User: A phenylalanine on one of the target's helices stands out at this site. The target is a hemerythrin-like metal-binding protein from Oxalobacteraceae, possibly a single domain of it, and the binder is a 64-residue minibinder.

Target: MDTWNEEMALGLPAIDETHAALFSAIARLEQLDDQQFTTAFRDLIAAVERDFRDEEALMEEIGFPSLASHREQHARVLCGLHHAWAAVDEGDLAQGRHALTLLPQWLLFHQATMDMDMALAAALELAQQHAN

Starting binder: VIDELVEFSREAFARYMRVMSNPGSSGRERAEVLQLAADTMDVFVEAMAGASPEHIRRRIERLR

Backbone model:
């Protein structure tokens, strides 16, 4: 399952759009030639970083208890992506393409578990705000 | 080995969902599947970094 679909939606429109765009970007990057791959890979990492910042900002806003563990998982995958990008930047594109085959699976798992927990907590917080 | 990791992640997700969707699950059970989810994500990162098939299989076996 390498593409985003509506069953993966968290119910947070801005974040859901970003997630769909990430999967589309990964699929496009897999088809790029080597000359285009290095810049596109860096741009993908930047897009992942933006997604994580938006998630963490939401978690801060609602006081989500598991923010620290969420940040740790974000940092670990970003570290892996930056290591892969450094290899790509030095000419070892195979390392980057290898990381790209695994990234969709990490994203699916992360989004279905940790991000869904975040989304449910956010929905509850918004309901409480409206009741106040 | 990547196929094995993906299959394991589906097992881990199924266990996670079984526990987290059940209101009767204990705090201990919930903590265990949250840790399993974190560890599963770590194995993906190790694989991205080029960890050997033997390393990945060993990680999966320890998490089962």
């Amino acid at each position: 399952m390498d593409t985003w679909n509506e069953e993966m939606a968290l119910g947070l429109p801005a974040i859901d759009e970003t997630h769909a765009a990430l999967f589309s970007a990964i699929a496009r990057l897999e088809q790029l030639d080597d000359q285009q791959f290095t810049t596109a890979f860096r741009d993908l990492i930047a897009a992942v970083e933006r997604d994580f910042r938006d998630e963490e900002a939401l978690m801060e806003e609602i006081g989500f208890p598991s923010l620290a563990s969420h940040r740790e998982q974000h940092a670990r995958v970003l570290c892996g992506l930056h290591h892969a990008w450094a290899a790509v930047d030095e000419g070892d594109l195979a390392q980057g393409r290898h990381a790209l085959t695994l990234l969709p699976q990490w994203l699916l798992f992360h989004q279905a578990t940790m991000d869904m927990d975040m989304a449910l907590a956010a929905a509850l917080e918004l309901a409480q705000q409206h009741a106040n | 080995v990547i196929d094995e990791l993906v299959e394991f992640s589906r097992e881990a997700f199924a266990r996670y969902m079984r526990v987290m969707s059940n209101p009767g699950s204990s705090g201990r059970e919930r903590a265990e599947v949250l840790q399993l989810a974190a560890d599963t994500m770590d194995v993906f990162v190790e694989a991205m970094a080029g960890a050997s098939p033997e390393h990945i299989r060993r990680r999966i076996e320890r998490l089962r």

How do they meet?

Model: That phenylalanine, the target's F109, lies against binder residues S9, A12 and F13 of helix 1 and A37, T40 and M41 of helix 2. Further along, binder M48 nestles among the target's V77, A99, L102, L103 and W106. All structures and outcomes here are a model's predictions, not laboratory measurements.

User: How does the binder mutation A49L compare with the start in affinity?

Model: It is predicted to outperform the start and becomes the running best. On helix 2, alanine only grazes the target's Q95, whereas leucine rests on its G80 and H83, and binder M48 also reaches G80. The longer side chain probably covers surface left open by glycine's lack of one.

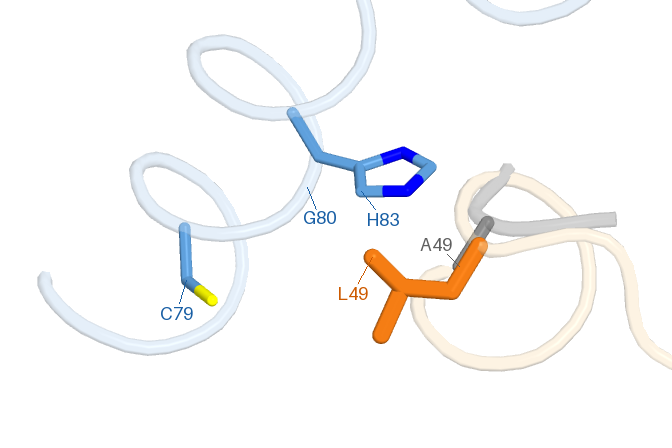
A49L beside target C79, G80 and H83, with the old side chain gray, the new one orange and target residues blue. Dashes in these pictures mark polar contacts in a single prediction; the text goes by what most predictions agree on, which may be fewer bonds.

User: Do S9N, V45I and M48F together tighten or loosen the complex?

Model: They loosen the modelled complex greatly. On helix 1, N9 adds hydrogen bonds to the target's Q105. On helix 2, however, I45 and F48 both lose the target's V77, and F48 trades G80 for L81. A rigid ring may fit this pocket less well than flexible methionine, though the mutant cannot single out a cause.

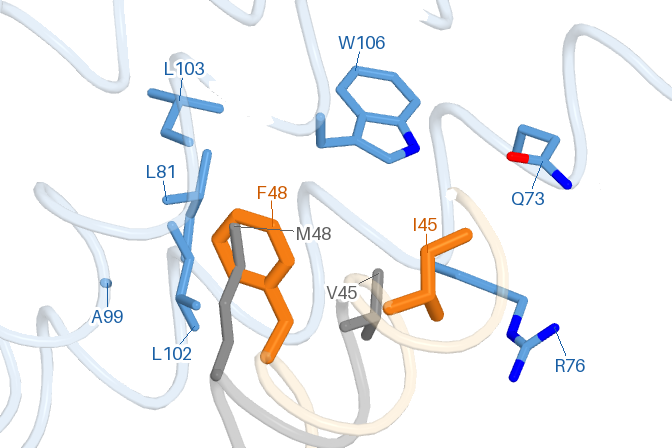
M48F and V45I among target R76, L81, A99, L102, L103 and W106.

User: What happens to binding with I2V?

Model: Predicted binding stays put. At the start of helix 1, valine touches the target's L102 as isoleucine does, so the extra carbon seems dispensable.

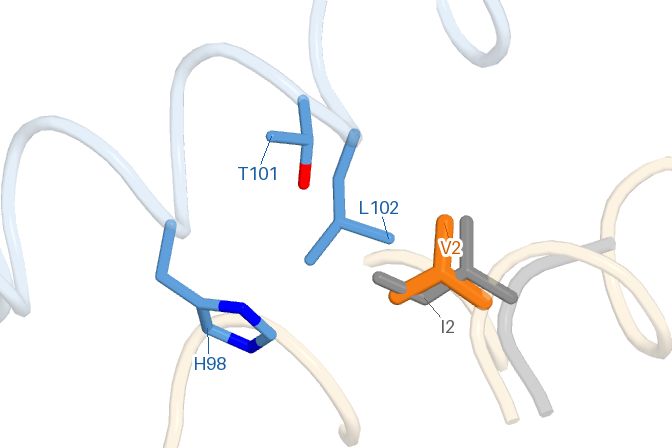
I2V near target H98, T101 and L102.

User: Would you expect T40V to loosen the binder's hold?

Model: No, the computed hold is about the same. These similarly shaped side chains both lean on the target's F109, suggesting that threonine's hydroxyl matters little.

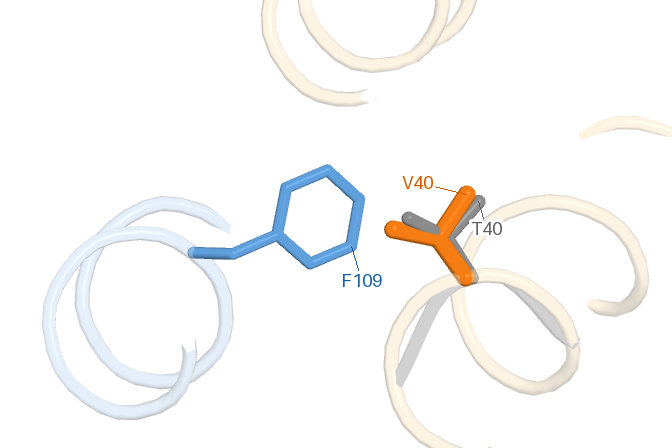
T40V beside target F109.

User: What would A37P, A38V and T40N do to binding strength, if anything?

Model: Weaken it sharply, by prediction. P37 and N40 keep the target's F109, P37 adds T113, and V38 settles against Q73. But binder M41 loses F109, and binder D42 loses its hydrogen bond to Q73. Proline may distort helix 2, and polar asparagine may suit the ring poorly, but neither is tried alone.

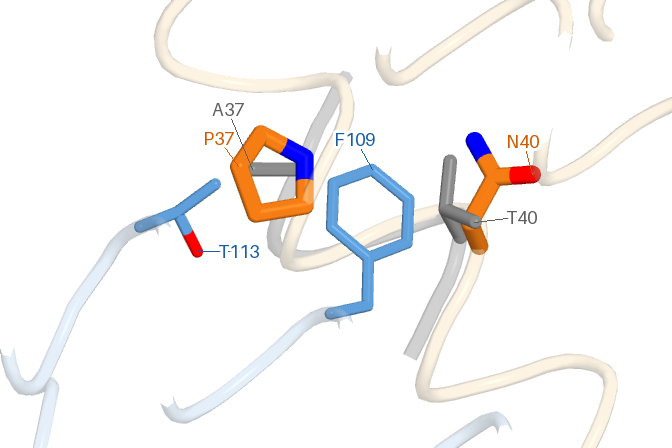
A37P and T40N near target F109 and T113.

User: How does M17E compare with the running best?

Model: Its predicted affinity matches closely. Neither side chain at this helix 1 position keeps in touch with the target, which probably explains why the charge is tolerated.

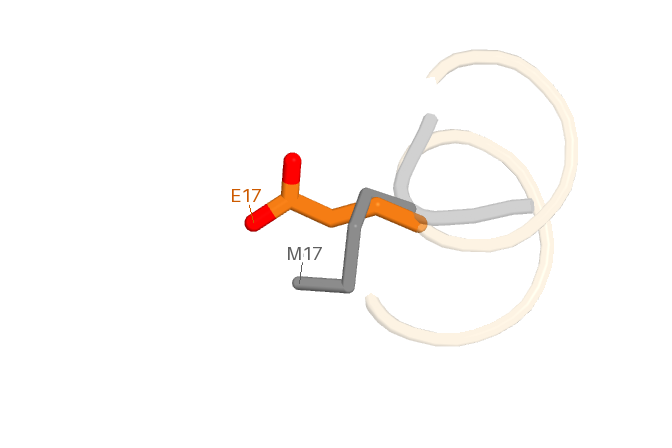
M17E, with no target residue near enough to draw.

User: Does L49Y tighten or loosen the complex?

Model: Neither appreciably, in the model, so leucine stays. Tyrosine keeps the target's G80 and H83 and adds a hydrogen bond to the C79 backbone. That bond may merely replace one with water.

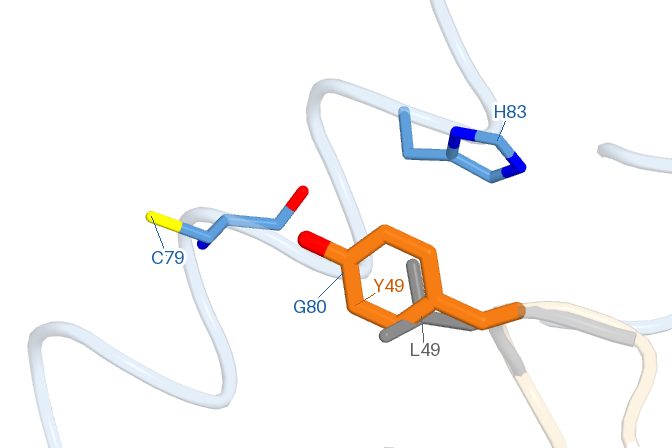
L49Y beside target C79, G80 and H83.

User: What happens if I introduce D42E?

Model: Expected binding holds steady. The longer acid on helix 2 drops the hydrogen bond to the target's Q73 but keeps the salt bridge to R76, so that hydrogen bond appears expendable.

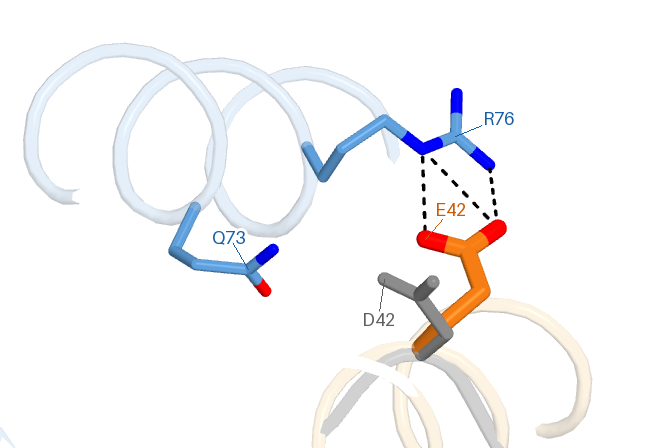
D42E near target Q73 and R76.

User: Would you expect A38Y, T40I and F44L to loosen the hold?

Model: No, they tighten the predicted hold, and all three join A49L in the running best. On helix 2, Y38 reaches the target's M114, where alanine only brushed Q73. I40 stays on the target's F109, and L44 adds L102 to phenylalanine's partners, Q105 and W106. Helix 1 contacts shift too: binder I2 gains H98 and T101, and L5 gains L102, while S9 and A12 leave F109. The nonpolar surfaces may mesh better, but no single mutation can take the credit.

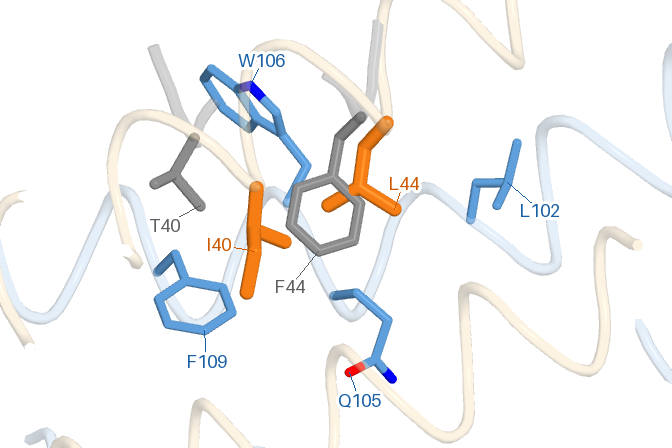
F44L and T40I against target L102, Q105, W106 and F109.

User: What would F13M, Y16F and A37K do to binding strength?

Model: Weaken it, according to the model. M13 keeps the target's L108 and F109 but loses its M8 and A112. F16 lacks the hydroxyl that bonds to the target's A112 backbone, and trades T113 for M116. K37 stays on F109 and hydrogen-bonds to T113, while binder Y38 loses M114. Losing helix 1's polar anchor or crowding lysine against the ring could each contribute.

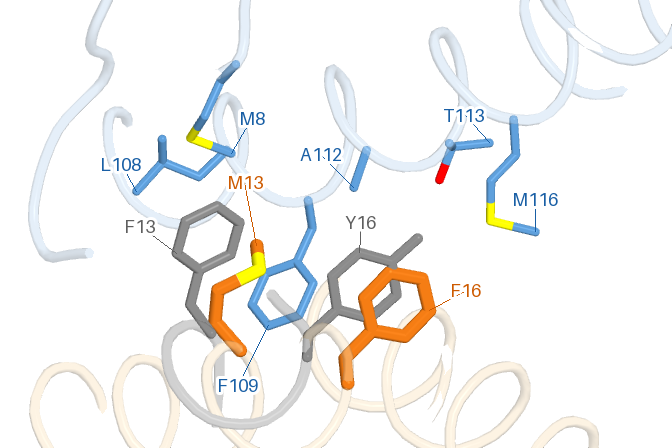
F13M and Y16F near target M8, L108, F109, A112, T113 and M116.

User: How does the S9I, Y16T and M41N mutant compare with the running best?

Model: It falls far short in predicted affinity. I9 adds the target's F109 to its Q105 contact, but T16 loses the bond to the A112 backbone. M41 lies against the target's W106, F109 and H110; asparagine gives up F109 and H110 while hydrogen-bonding to Q73 and W106. Binder M48 also loses V77 and L103. A short polar group probably fills this aromatic hollow poorly, though the other mutations may share the blame.

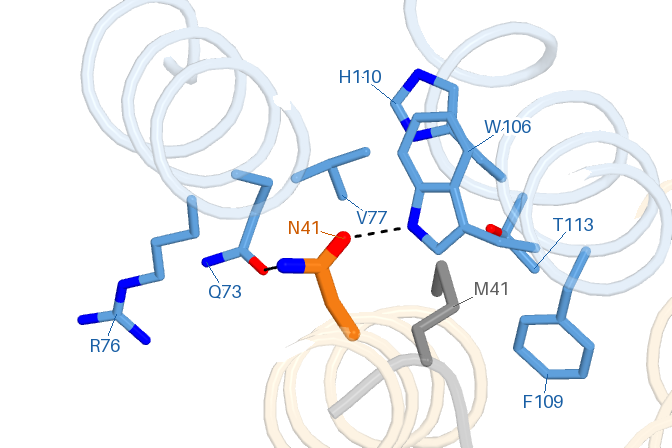
M41N amid target Q73, W106, F109 and H110.

User: Does F13Y tighten or loosen the complex?

Model: Neither; the modelled strength barely changes. Tyrosine loses the target's M8 and A112 but stays on L108 and F109, which may be the contacts that matter more.

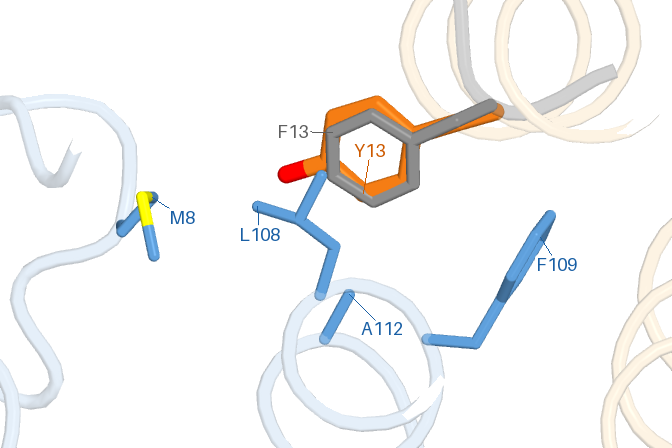
F13Y beside target M8, L108, F109 and A112.

User: What happens with S9A, F13Y and G50V together?

Model: Predicted binding decreases. A9 still touches the target's Q105, Y13 behaves as before, and V50, in the loop after helix 2, presses on the H83 that glycine only skims. These contacts do not explain the drop. Since F13Y alone is neutral, suspicion falls on the other mutations or the combination; valine might hinder a turn that glycine allows.

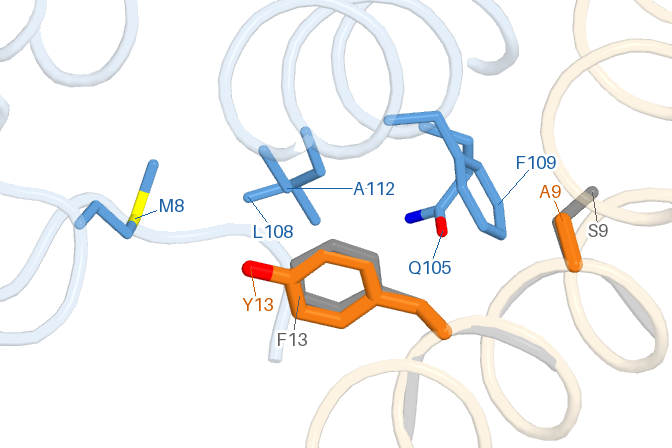
F13Y and S9A near target M8, Q105, L108, F109 and A112.

User: Would you expect Q35R, Y38F and L49K to loosen the hold?

Model: No, the predicted hold is essentially unchanged. Position 35 on helix 2 has no lasting target contact either way. F38 keeps the target's M114 and adds T113. K49 covers its C79, G80 and H83 just as leucine now does, probably using the hydrocarbon stem of lysine.

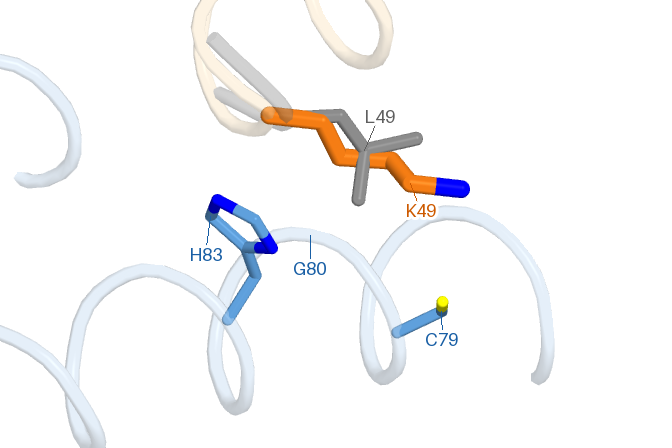
L49K beside target C79, G80 and H83.

User: What would I2V, M17K and Y38F do to binding strength?

Model: Probably nothing, the model suggests. V2 keeps the target's H98, T101 and L102. M17 now grazes the target's E7 and A112, and lysine grazes only E7, with no salt bridge. F38 again touches T113 and M114, so tyrosine's hydroxyl seems unnecessary there.

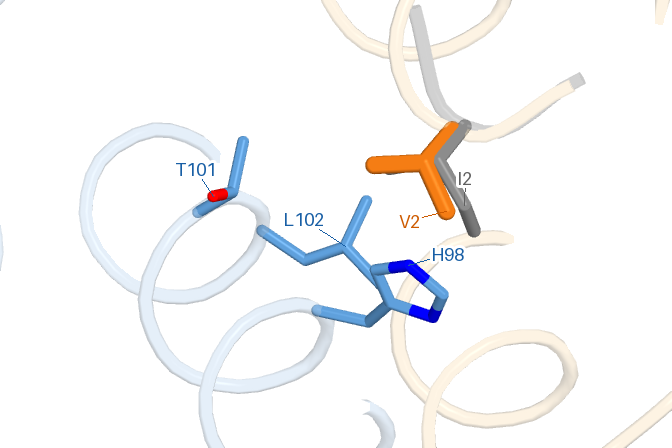
I2V near target H98, T101 and L102.

User: How does M17E compare on the current running best?

Model: It is a close match in computed affinity. Glutamate gives up methionine's faint brush with the target's E7 and A112, which apparently contributes little.

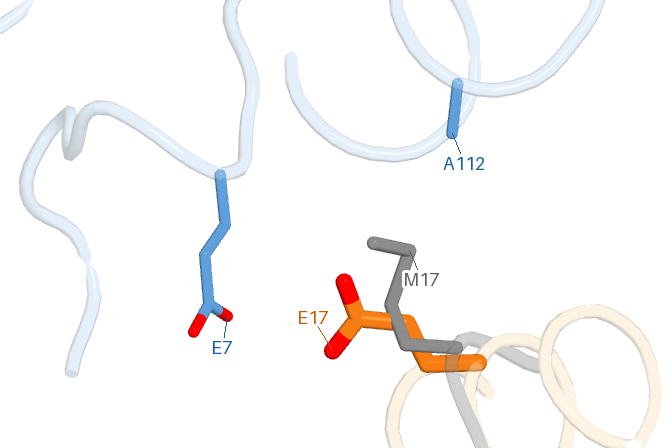
M17E near target E7 and A112.

User: Which design is best overall?

Model: The one carrying A38Y, T40I, F44L and A49L. It is predicted to bind far better than the start, with a confidently modelled interface.

Final binder: VIDELVEFSREAFARYMRVMSNPGSSGRERAEVLQLAYDIMDVLVEAMLGASPEHIRRRIERLR

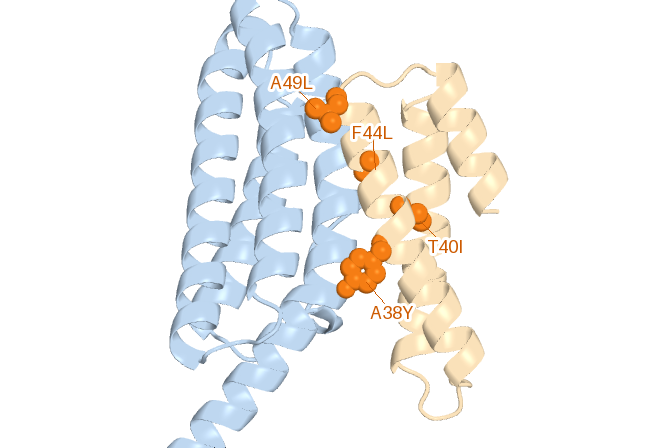
The final complex, with the target pale blue, the binder pale orange and side chains that differ from the start as orange spheres.

User: What does this target want from a binder?

Model: The predictions favor a mostly nonpolar face across both helices. Binder F13, A37, I40 and M41 surround the target's F109, with either phenylalanine or tyrosine serving at 13. Binder L44, V45 and M48 cover the patch formed by the target's V77, L102, L103 and W106. Position 49 does better with a side chain long enough to lie over the target's G80 and H83: leucine, tyrosine or, in combination, lysine. An aromatic ring at 38 reaches the target's M114, though it arrives with I40 and L44 and its own share is unknown.

The favored designs also keep Y16 bonded to the target's backbone and an acid at 42 facing the target's R76. Binder position 2 accepts isoleucine or valine, and 17 and 35 tolerate charge.

Be wary of proline or lysine at 37, asparagine at 40 or 41, phenylalanine at 48, valine at 50, and replacing S9 or Y16. Each appears only in combined mutants predicted to bind worse, so these remain suspects. Nor should extra hydrogen bonds be trusted to offset lost nonpolar packing, since several mutants gain them and still fare worse in the model.